The target is the PUA domain of glutamate 5-kinase from Halalkalibacterium halodurans. Its binding site combines a helix-and-loop segment, neighbouring strands and a second helical patch. The binder is a nanobody, numbered sequentially like the target rather than by an antibody scheme.

Target sequence: SGVVRIDQGAERAIMNEGKSLLPAGVTSVHGTFQAGDVVHIWNEQNKVIAKGQVTLSSEQLRKVQGRKSDEAKQLIPLV

Starting nanobody: QVQLVETGGGLVQPGGSLRLSCAASGFTLEGYLNGWARQVPGKGLEWVSYIVGDGNFWYQDSVKGRFTISRDNAKSTVYLQMNSLKPEDTAVYYCATREIIAIDDDGDTSWGQGTQVTVSS

Predicted starting complex, target first:
Amino acid sequence: SGVVRIDQGAERAIMNEGKSLLPAGVTSVHGTFQAGDVVHIWNEQNKVIAKGQVTLSSEQLRKVQGRKSDEAKQLIPLV
Amino acid sequence: QVQLVETGGGLVQPGGSLRLSCAASGFTLEGYLNGWARQVPGKGLEWVSYIVGDGNFWYQDSVKGRFTISRDNAKSTVYLQMNSLKPEDTAVYYCATREIIAIDDDGDTSWGQGTQVTVSS
Repeated sequence: SGVVRIDQGAERAIMNEGKSLLPAGVTSVHGTFQAGDVVHIWNEQNKVIAKGQVTLSSEQLRKVQGRKSDEAKQLIPLV
Repeated sequence: QVQLVETGGGLVQPGGSLRLSCAASGFTLEGYLNGWARQVPGKGLEWVSYIVGDGNFWYQDSVKGRFTISRDNAKSTVYLQMNSLKPEDTAVYYCATREIIAIDDDGDTSWGQGTQVTVSS
């Protein structure tokens, strides 16, 4: 039920490089979800490219979206 | 916690085929990137093929047209069908699952123990 939208760089990283989506690549967070929920990942054209289980709630992910991993860890200290 | 068990490796002649299997437990595969990486002697690990979401497949150029990745959700199993094998495909092949959404890259990938594939006359 939740959606995480990502930029083109993050899409390439996931689809063509086998890497994870990191906060820096998140452009928006839609819906309400908790850690452990599965959400849809949309690209910039609003196409579903994958599903992913989140370790962060929607509220936490909104705090860290767009941030580098080091900054994100500081904002979510129990990560 | 994801546990991964690989089978199907072995010795095969050039032009031959092998099918690798990776049984996953404890998870729905759709929430993860699922695939195969290989350790070629003298080189680092490289992705061979993986599945992201429904119907999104990736193959490295050197295996396109020869290898096919597939997934059986009912059995929680990922397969790599390897046809037209060449000596350069010789490697330890690892099944891998990776969290698609992570806070950082550390600790977000689970690996199997690896299975040796040897292509030799």

All structures and binding effects described here are inferred by computation, not observed. Each variant is built on, and compared with, the best design so far, called the working design.

## Variant 1

As a result of F27Y+G31S+G53D+R98N, much of the predicted affinity is lost. Originally, the binder's Arg98 hydrogen-bonds to the backbone of target Gly18 and lies against Lys19. Binder Gly31 and Gly53 only graze the strands, and Phe27 makes no lasting contact. The variant cannot be placed reliably, so no single swap can be blamed, and the starting design stays.

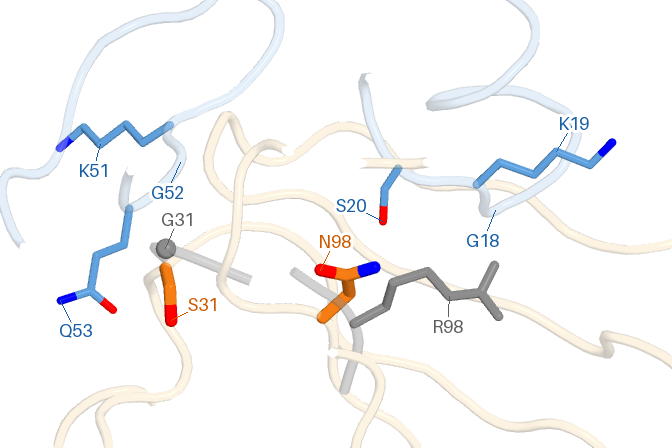
R98N and G31S, laid onto the earlier pose near target Gly18, Lys19 and Lys51, with old side chains gray, new ones orange and target residues blue. Each close-up shows one of several predicted models, with close polar atoms joined by dashes; the text counts only contacts that most of the models share.

## Variant 2

Should R98G be made alone, recognition of the target is expected to deteriorate sharply. Glycine has no side chain to reach target Gly18 or Lys19, and no dependable complex emerges. This CDR3 arginine appears to be an anchor, and it is retained.

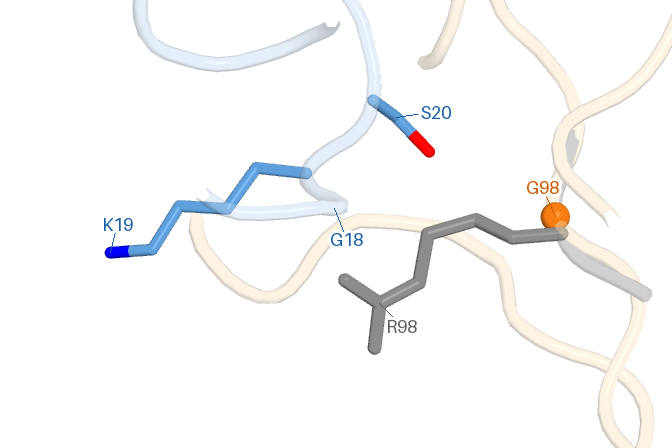
R98G beside target Gly18, Lys19 and Ser20.

## Variant 3

With G31Y, predicted affinity goes up. The CDR1 glycine merely brushes target Lys51, Gly52 and Gln53, whereas tyrosine rests on Val38, Lys51 and Gly52. A flat ring suits a surface made of a valine, a lysine's hydrocarbon stem and exposed glycine backbone. That added packing presumably outweighs the loss of a hydrogen bond from binder Trp58 to the backbone of target Asn16. This becomes the working design.

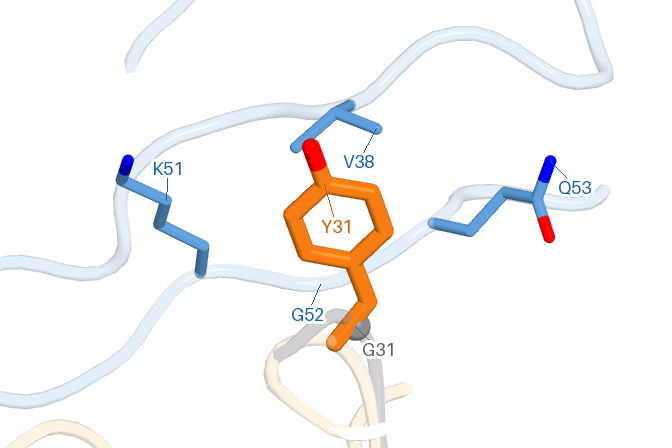
G31Y with target Val38, Lys51, Gly52 and Gln53.

## Variant 4

Given Y31W+Y50D+R98E+G107Y, the model expects greatly diminished binding. The binder's Tyr50 both covers target Met15, Glu17 and Gly18 and hydrogen-bonds to their backbone, a double role that aspartate seems too short to fill. Its Arg98 is also reversed in charge, its ring at 31 enlarged, and its peripheral Gly107 given bulk. With no trustworthy pose to separate these effects, all four swaps are dropped.

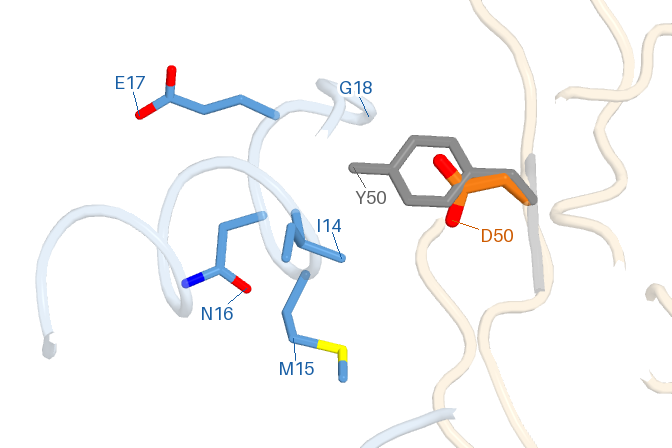
Y50D, laid onto the earlier pose beside target Ile14 to Gly18.

## Variant 5

Were the binder to take on Y32L+L33Q+Y50H+D104I, the predicted result would be a large loss of binding. Its Leu32 cannot make tyrosine's hydrogen bond to target Gln53, and His50 keeps just one of three backbone partners, Met15. Binder Ile104 trades a salt bridge with target Lys73 for packing on Ala72, Lys73 and Leu78, and takes over Ile103's bond to Ser69. Binder Gln33 adds a bond to the backbone of target Lys19, but the new contacts apparently fail to compensate. The variant is set aside.

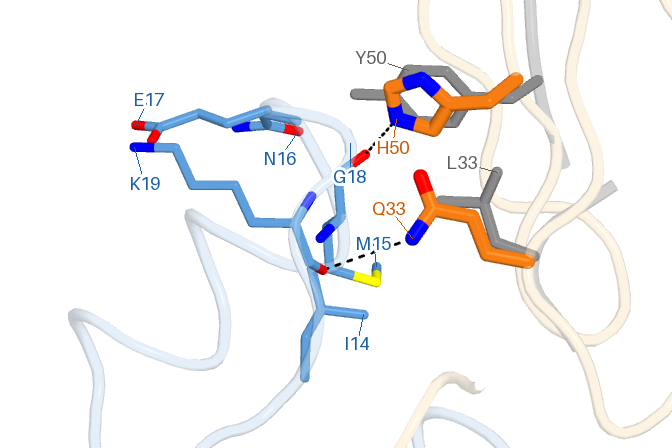
Y50H and L33Q beside target Ile14 to Lys19.

## Variant 6

As a result of I100L+D108S, predicted affinity is gained. Binder residue 100 keeps its backbone pairing with target Leu21, while its side chain shifts from Ile41 to Gly52. Binder Ser108 hydrogen-bonds to target Ser20, a contact Asp108 made at the start but no longer holds steadily. Either the differently branched leucine or the small neutral hydroxyl may be responsible, and both join the working design.

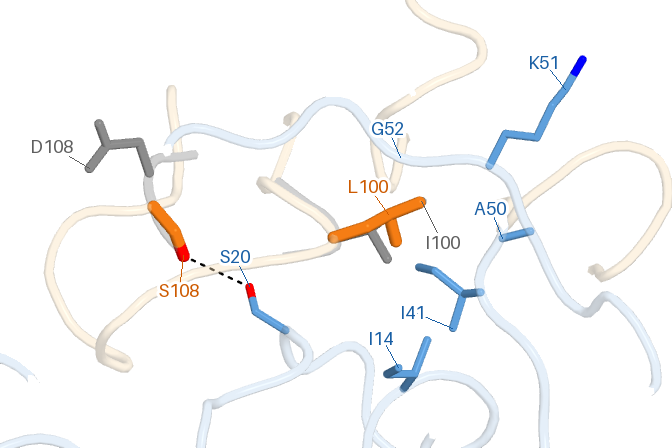
I100L and D108S with target Ser20, Ile41 and Gly52.

## Variant 7

Should G107N be made, recognition is expected to continue essentially unaltered. Neither residue at this CDR3 position has a persistent partner on the target, so the amide seems to have nothing to offer. Glycine stays.

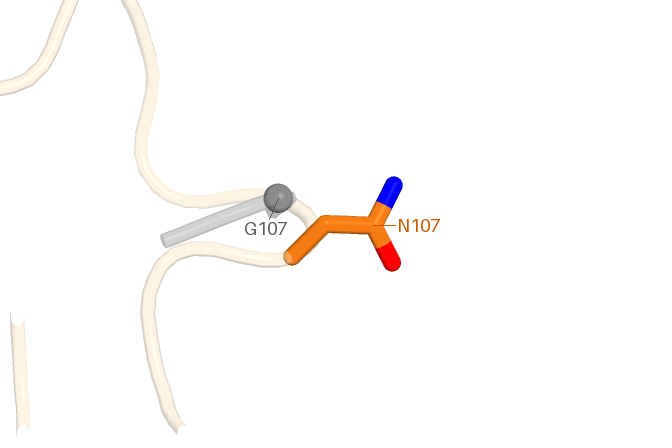
G107N, with no target residue close enough to be drawn.

## Variant 8

With V52I, predicted affinity is roughly flat. Valine and isoleucine in CDR2 both nestle against target Ile14 and Met15, so the extra carbon finds no new partner. A salt bridge between binder Glu30 and target Lys51 also disappears. The swap is not adopted here.

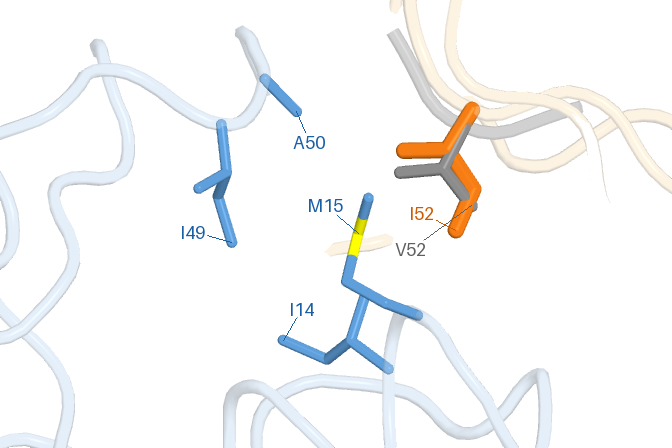
V52I beside target Ile14 and Met15.

## Variant 9

Given R98Y+E99M, the model expects much weaker binding and offers no reliable pose. Binder Glu99 bonds to target Ser20 through its backbone, which methionine could in principle also do. Suspicion therefore leans toward the loss of Arg98's hold on target Gly18 and Lys19, though the pair is not separated. Neither swap is kept.

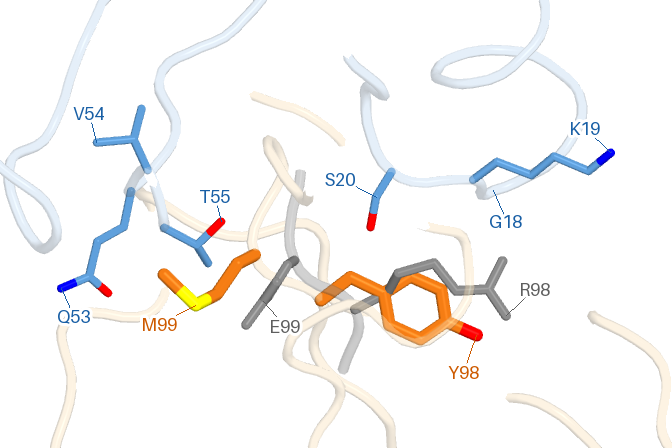
R98Y and E99M near target Gly18 to Ser20 and Gln53 to Thr55.

## Variant 10

Were the binder to take on T28D+L29I+V52I+D54E, the predicted result would be improved binding. The contacts do not explain why. Binder positions 28, 29 and 54 have no stable target contact before or after, and Ile52, neutral on its own, still meets target Ile14 and Met15. The salt bridge from binder Glu30 to target Lys51 is again lost. All four swaps enter the working design.

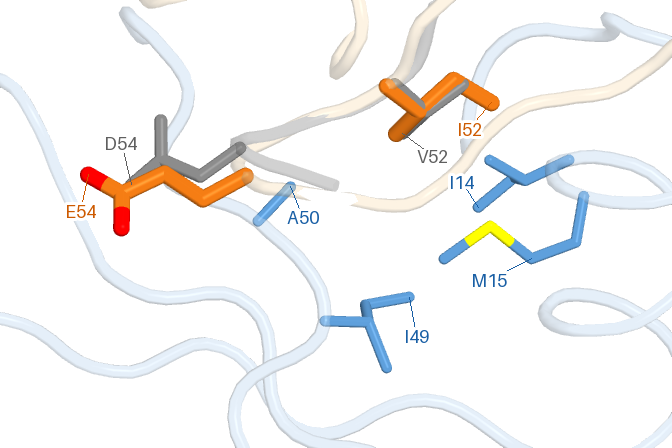
V52I and D54E near target Ile14, Met15, Ile49 and Ala50.

## Variant 11

As a result of G53N+D104Y, predicted affinity falls steeply. Binder Asn53 gains a hydrogen bond to the backbone of target Ile49. Binder Tyr104 leans on target Lys73 and Leu78 but cannot form aspartate's salt bridge, and its neighbour Ile103 leaves Ala72 and Lys73 for Leu56. A loosened grip on this helix is a plausible cause, although Asn53 may contribute. Both swaps are discarded.

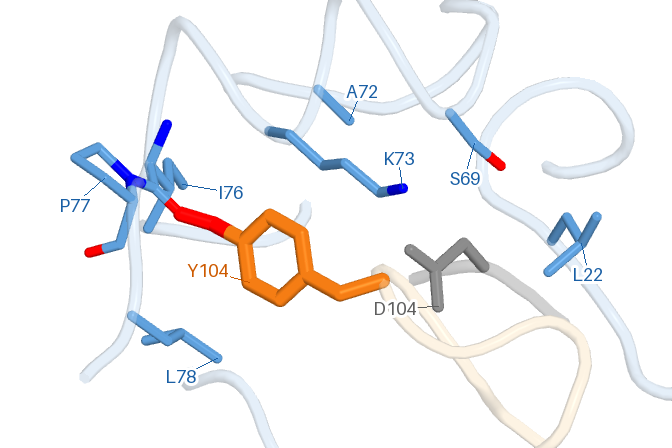
D104Y with target Ala72, Lys73 and Leu78.

## Variant 12

Should Y31F+L33G+L100I+I103D be made, recognition is expected to deteriorate badly. The binder's Phe31 preserves the ring packing and Ile100 the backbone pairing, but Gly33 gives up contact with target Gly18. Binder Asp103, a charge in place of a hydrocarbon, abandons target Ser69, Ala72, Lys73 and Val79 for Thr55. The links from binder Asp104 to target Lys73 and from Tyr32 to Gln53 also break. The damage probably has several sources, and nothing is carried forward.

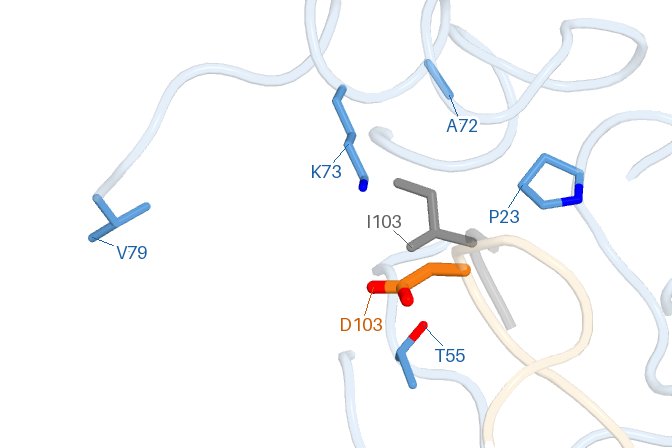
I103D among target Thr55, Ala72, Lys73 and Val79.

## Variant 13

With Y31Q+D104F, predicted affinity is far down. The binder loses both its ring on target Val38, Lys51 and Gly52 and its negative charge beside Lys73. Either loss could matter, but no credible pose is found, and the working design stands.

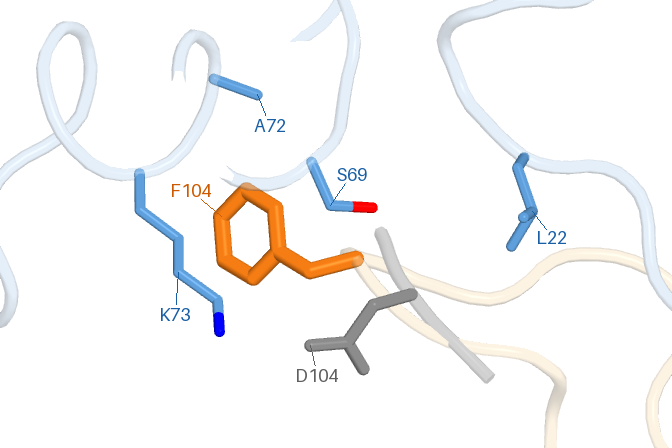
D104F near target Ser69, Ala72 and Lys73.

## Variant 14

Given Y31T+I52T+R98N+D105S, the model expects severely diminished binding. The binder's Tyr31, Ile52 and Arg98 all pack against the target, and each becomes a smaller polar residue; its Asp105 only skims target Leu22. The combined loss of packing may be why the complex becomes uncertain. The variant is dropped.

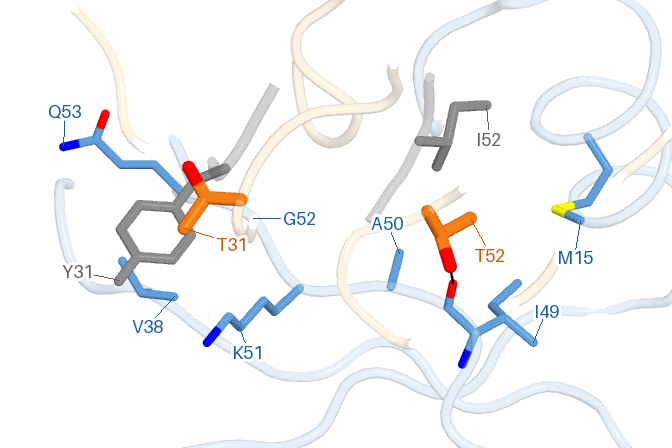
Y31T and I52T near target Met15, Val38, Lys51 and Gly52.

## Variant 15

Were the binder to take on G53S, the predicted result would be little change in binding. Where glycine hardly reaches the strand, serine hydrogen-bonds to the backbone of target Ile49 and touches Ala50. The bond may simply replace one to water, a reminder that an added contact need not help. Glycine is kept.

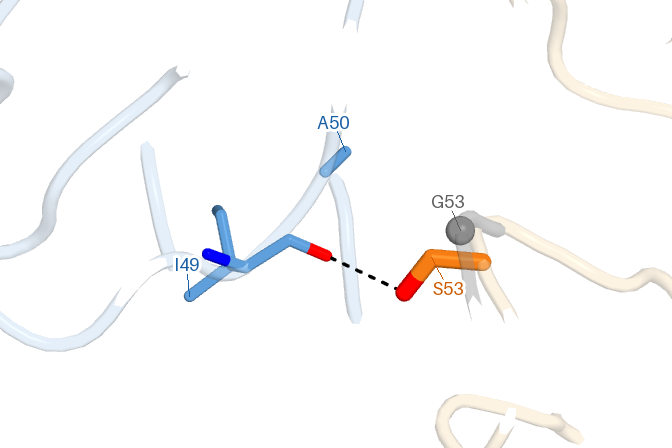
G53S beside target Ile49 and Ala50.

## Variant 16

As a result of Y31F, predicted affinity is neither appreciably gained nor lost. Phenylalanine covers the same target residues as tyrosine: Val38, Lys51 and Gly52. This suggests that the ring does the work and the hydroxyl is dispensable. Tyrosine remains.

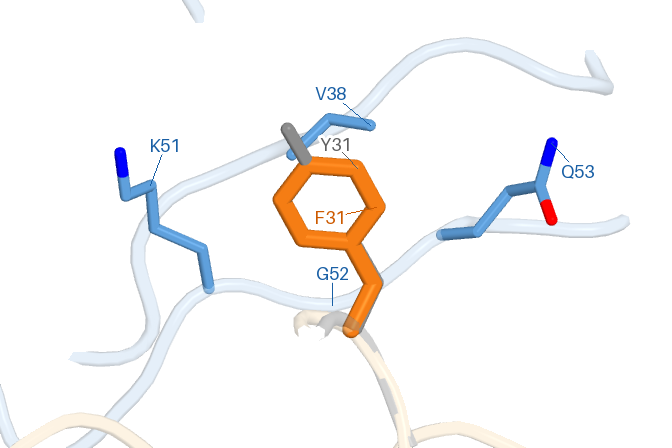
Y31F with target Val38, Lys51, Gly52 and Gln53.

## Variant 17

Should R98N be made alone, recognition is expected to deteriorate. Asparagine preserves the hydrogen bond to the backbone of target Gly18 but no longer lies along Lys19. Since glycine fared far worse in an earlier design, both the bond and arginine's long stem probably contribute. Arginine stays.

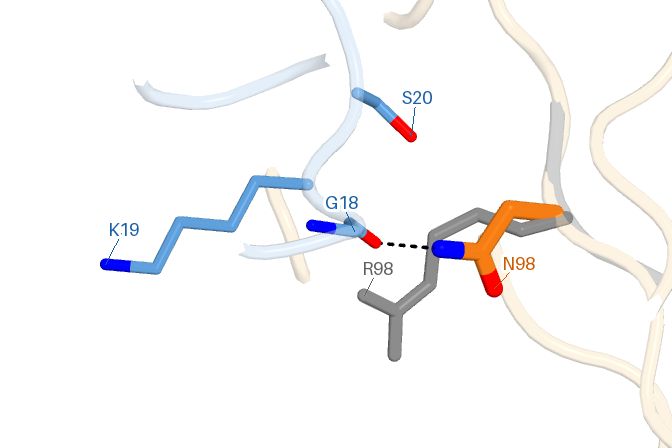
R98N beside target Gly18, Lys19 and Ser20.

## Variant 18

With E30I, predicted affinity stays about level. Binder Glu30 by now only grazes target Lys51, as does isoleucine, so there is no steady salt bridge to lose. Binder Ile101 slips off target Gly52 at no evident cost. The swap is not taken up.

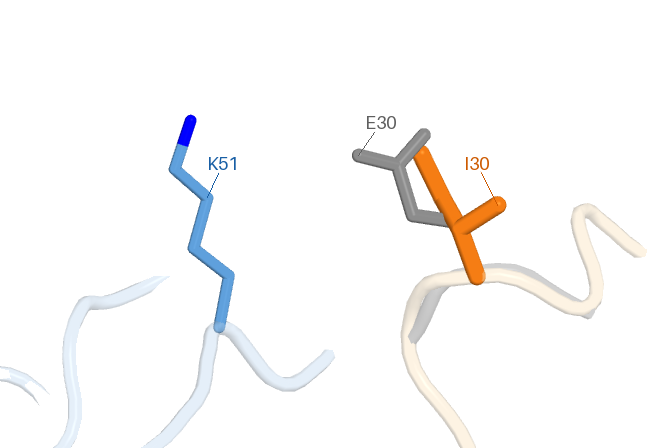
E30I beside target Lys51.

## Variant 19

Given R98E+E99I+I103D+T109I, the model expects far poorer binding. Acidic side chains replace the binder's Arg98, at target Gly18 and Lys19, and Ile103, at Ala72, Lys73 and Val79, so two CDR3 footholds are probably disturbed together. Binder Glu99 contributes a backbone bond, and Thr109 no regular contact. No pose is secure enough to apportion the loss, and the working design is unchanged.

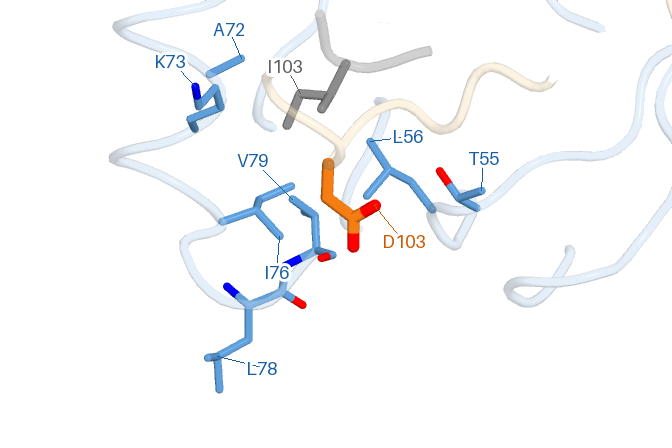
I103D, laid onto the earlier pose near target Ala72, Lys73 and Val79.

## What the target asks of a binder

The best design overall is variant 10, carrying T28D+L29I+G31Y+V52I+D54E+I100L+D108S. It is predicted to bind far better than the start, with a confidently modelled interface.

Final nanobody: QVQLVETGGGLVQPGGSLRLSCAASGFDIEYYLNGWARQVPGKGLEWVSYIIGEGNFWYQDSVKGRFTISRDNAKSTVYLQMNSLKPEDTAVYYCATRELIAIDDDGSTSWGQGTQVTVSS

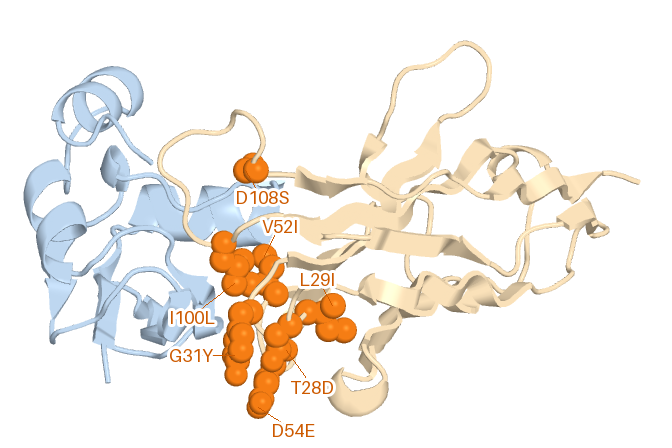
The final complex, with the target pale blue, the binder pale orange and side chains that differ from the start as orange spheres.

Single swaps give the clearest guidance. The predictions favor arginine at binder position 98, long enough both to bond to target Gly18 and to lie against Lys19. They also favor an aromatic ring at 31, tyrosine or phenylalanine, over target Val38, Lys51 and Gly52. Valine and isoleucine serve about equally at binder 52, and the swaps tried alone at 30, 53 and 107 make little difference.

The remaining preferences rest on combined swaps and modelled contacts. In CDR3, binder Leu100 and Ala102 pair their backbones with target Leu21, while hydrophobic Ile101 packs on Leu21, Ile41, Gly52 and Val54. The helix around target Lys73 appears to want a hydrophobic residue at binder 103 and an acid at 104. Binder Tyr50 and Tyr32 supply hydrogen bonds to the target's Met15 to Gly18 backbone and to Gln53, respectively.

The predictions argue against shortening Arg98 and, less certainly, against replacing Tyr50, putting a charge at 103 or trading Asp104 for a bulky uncharged side chain.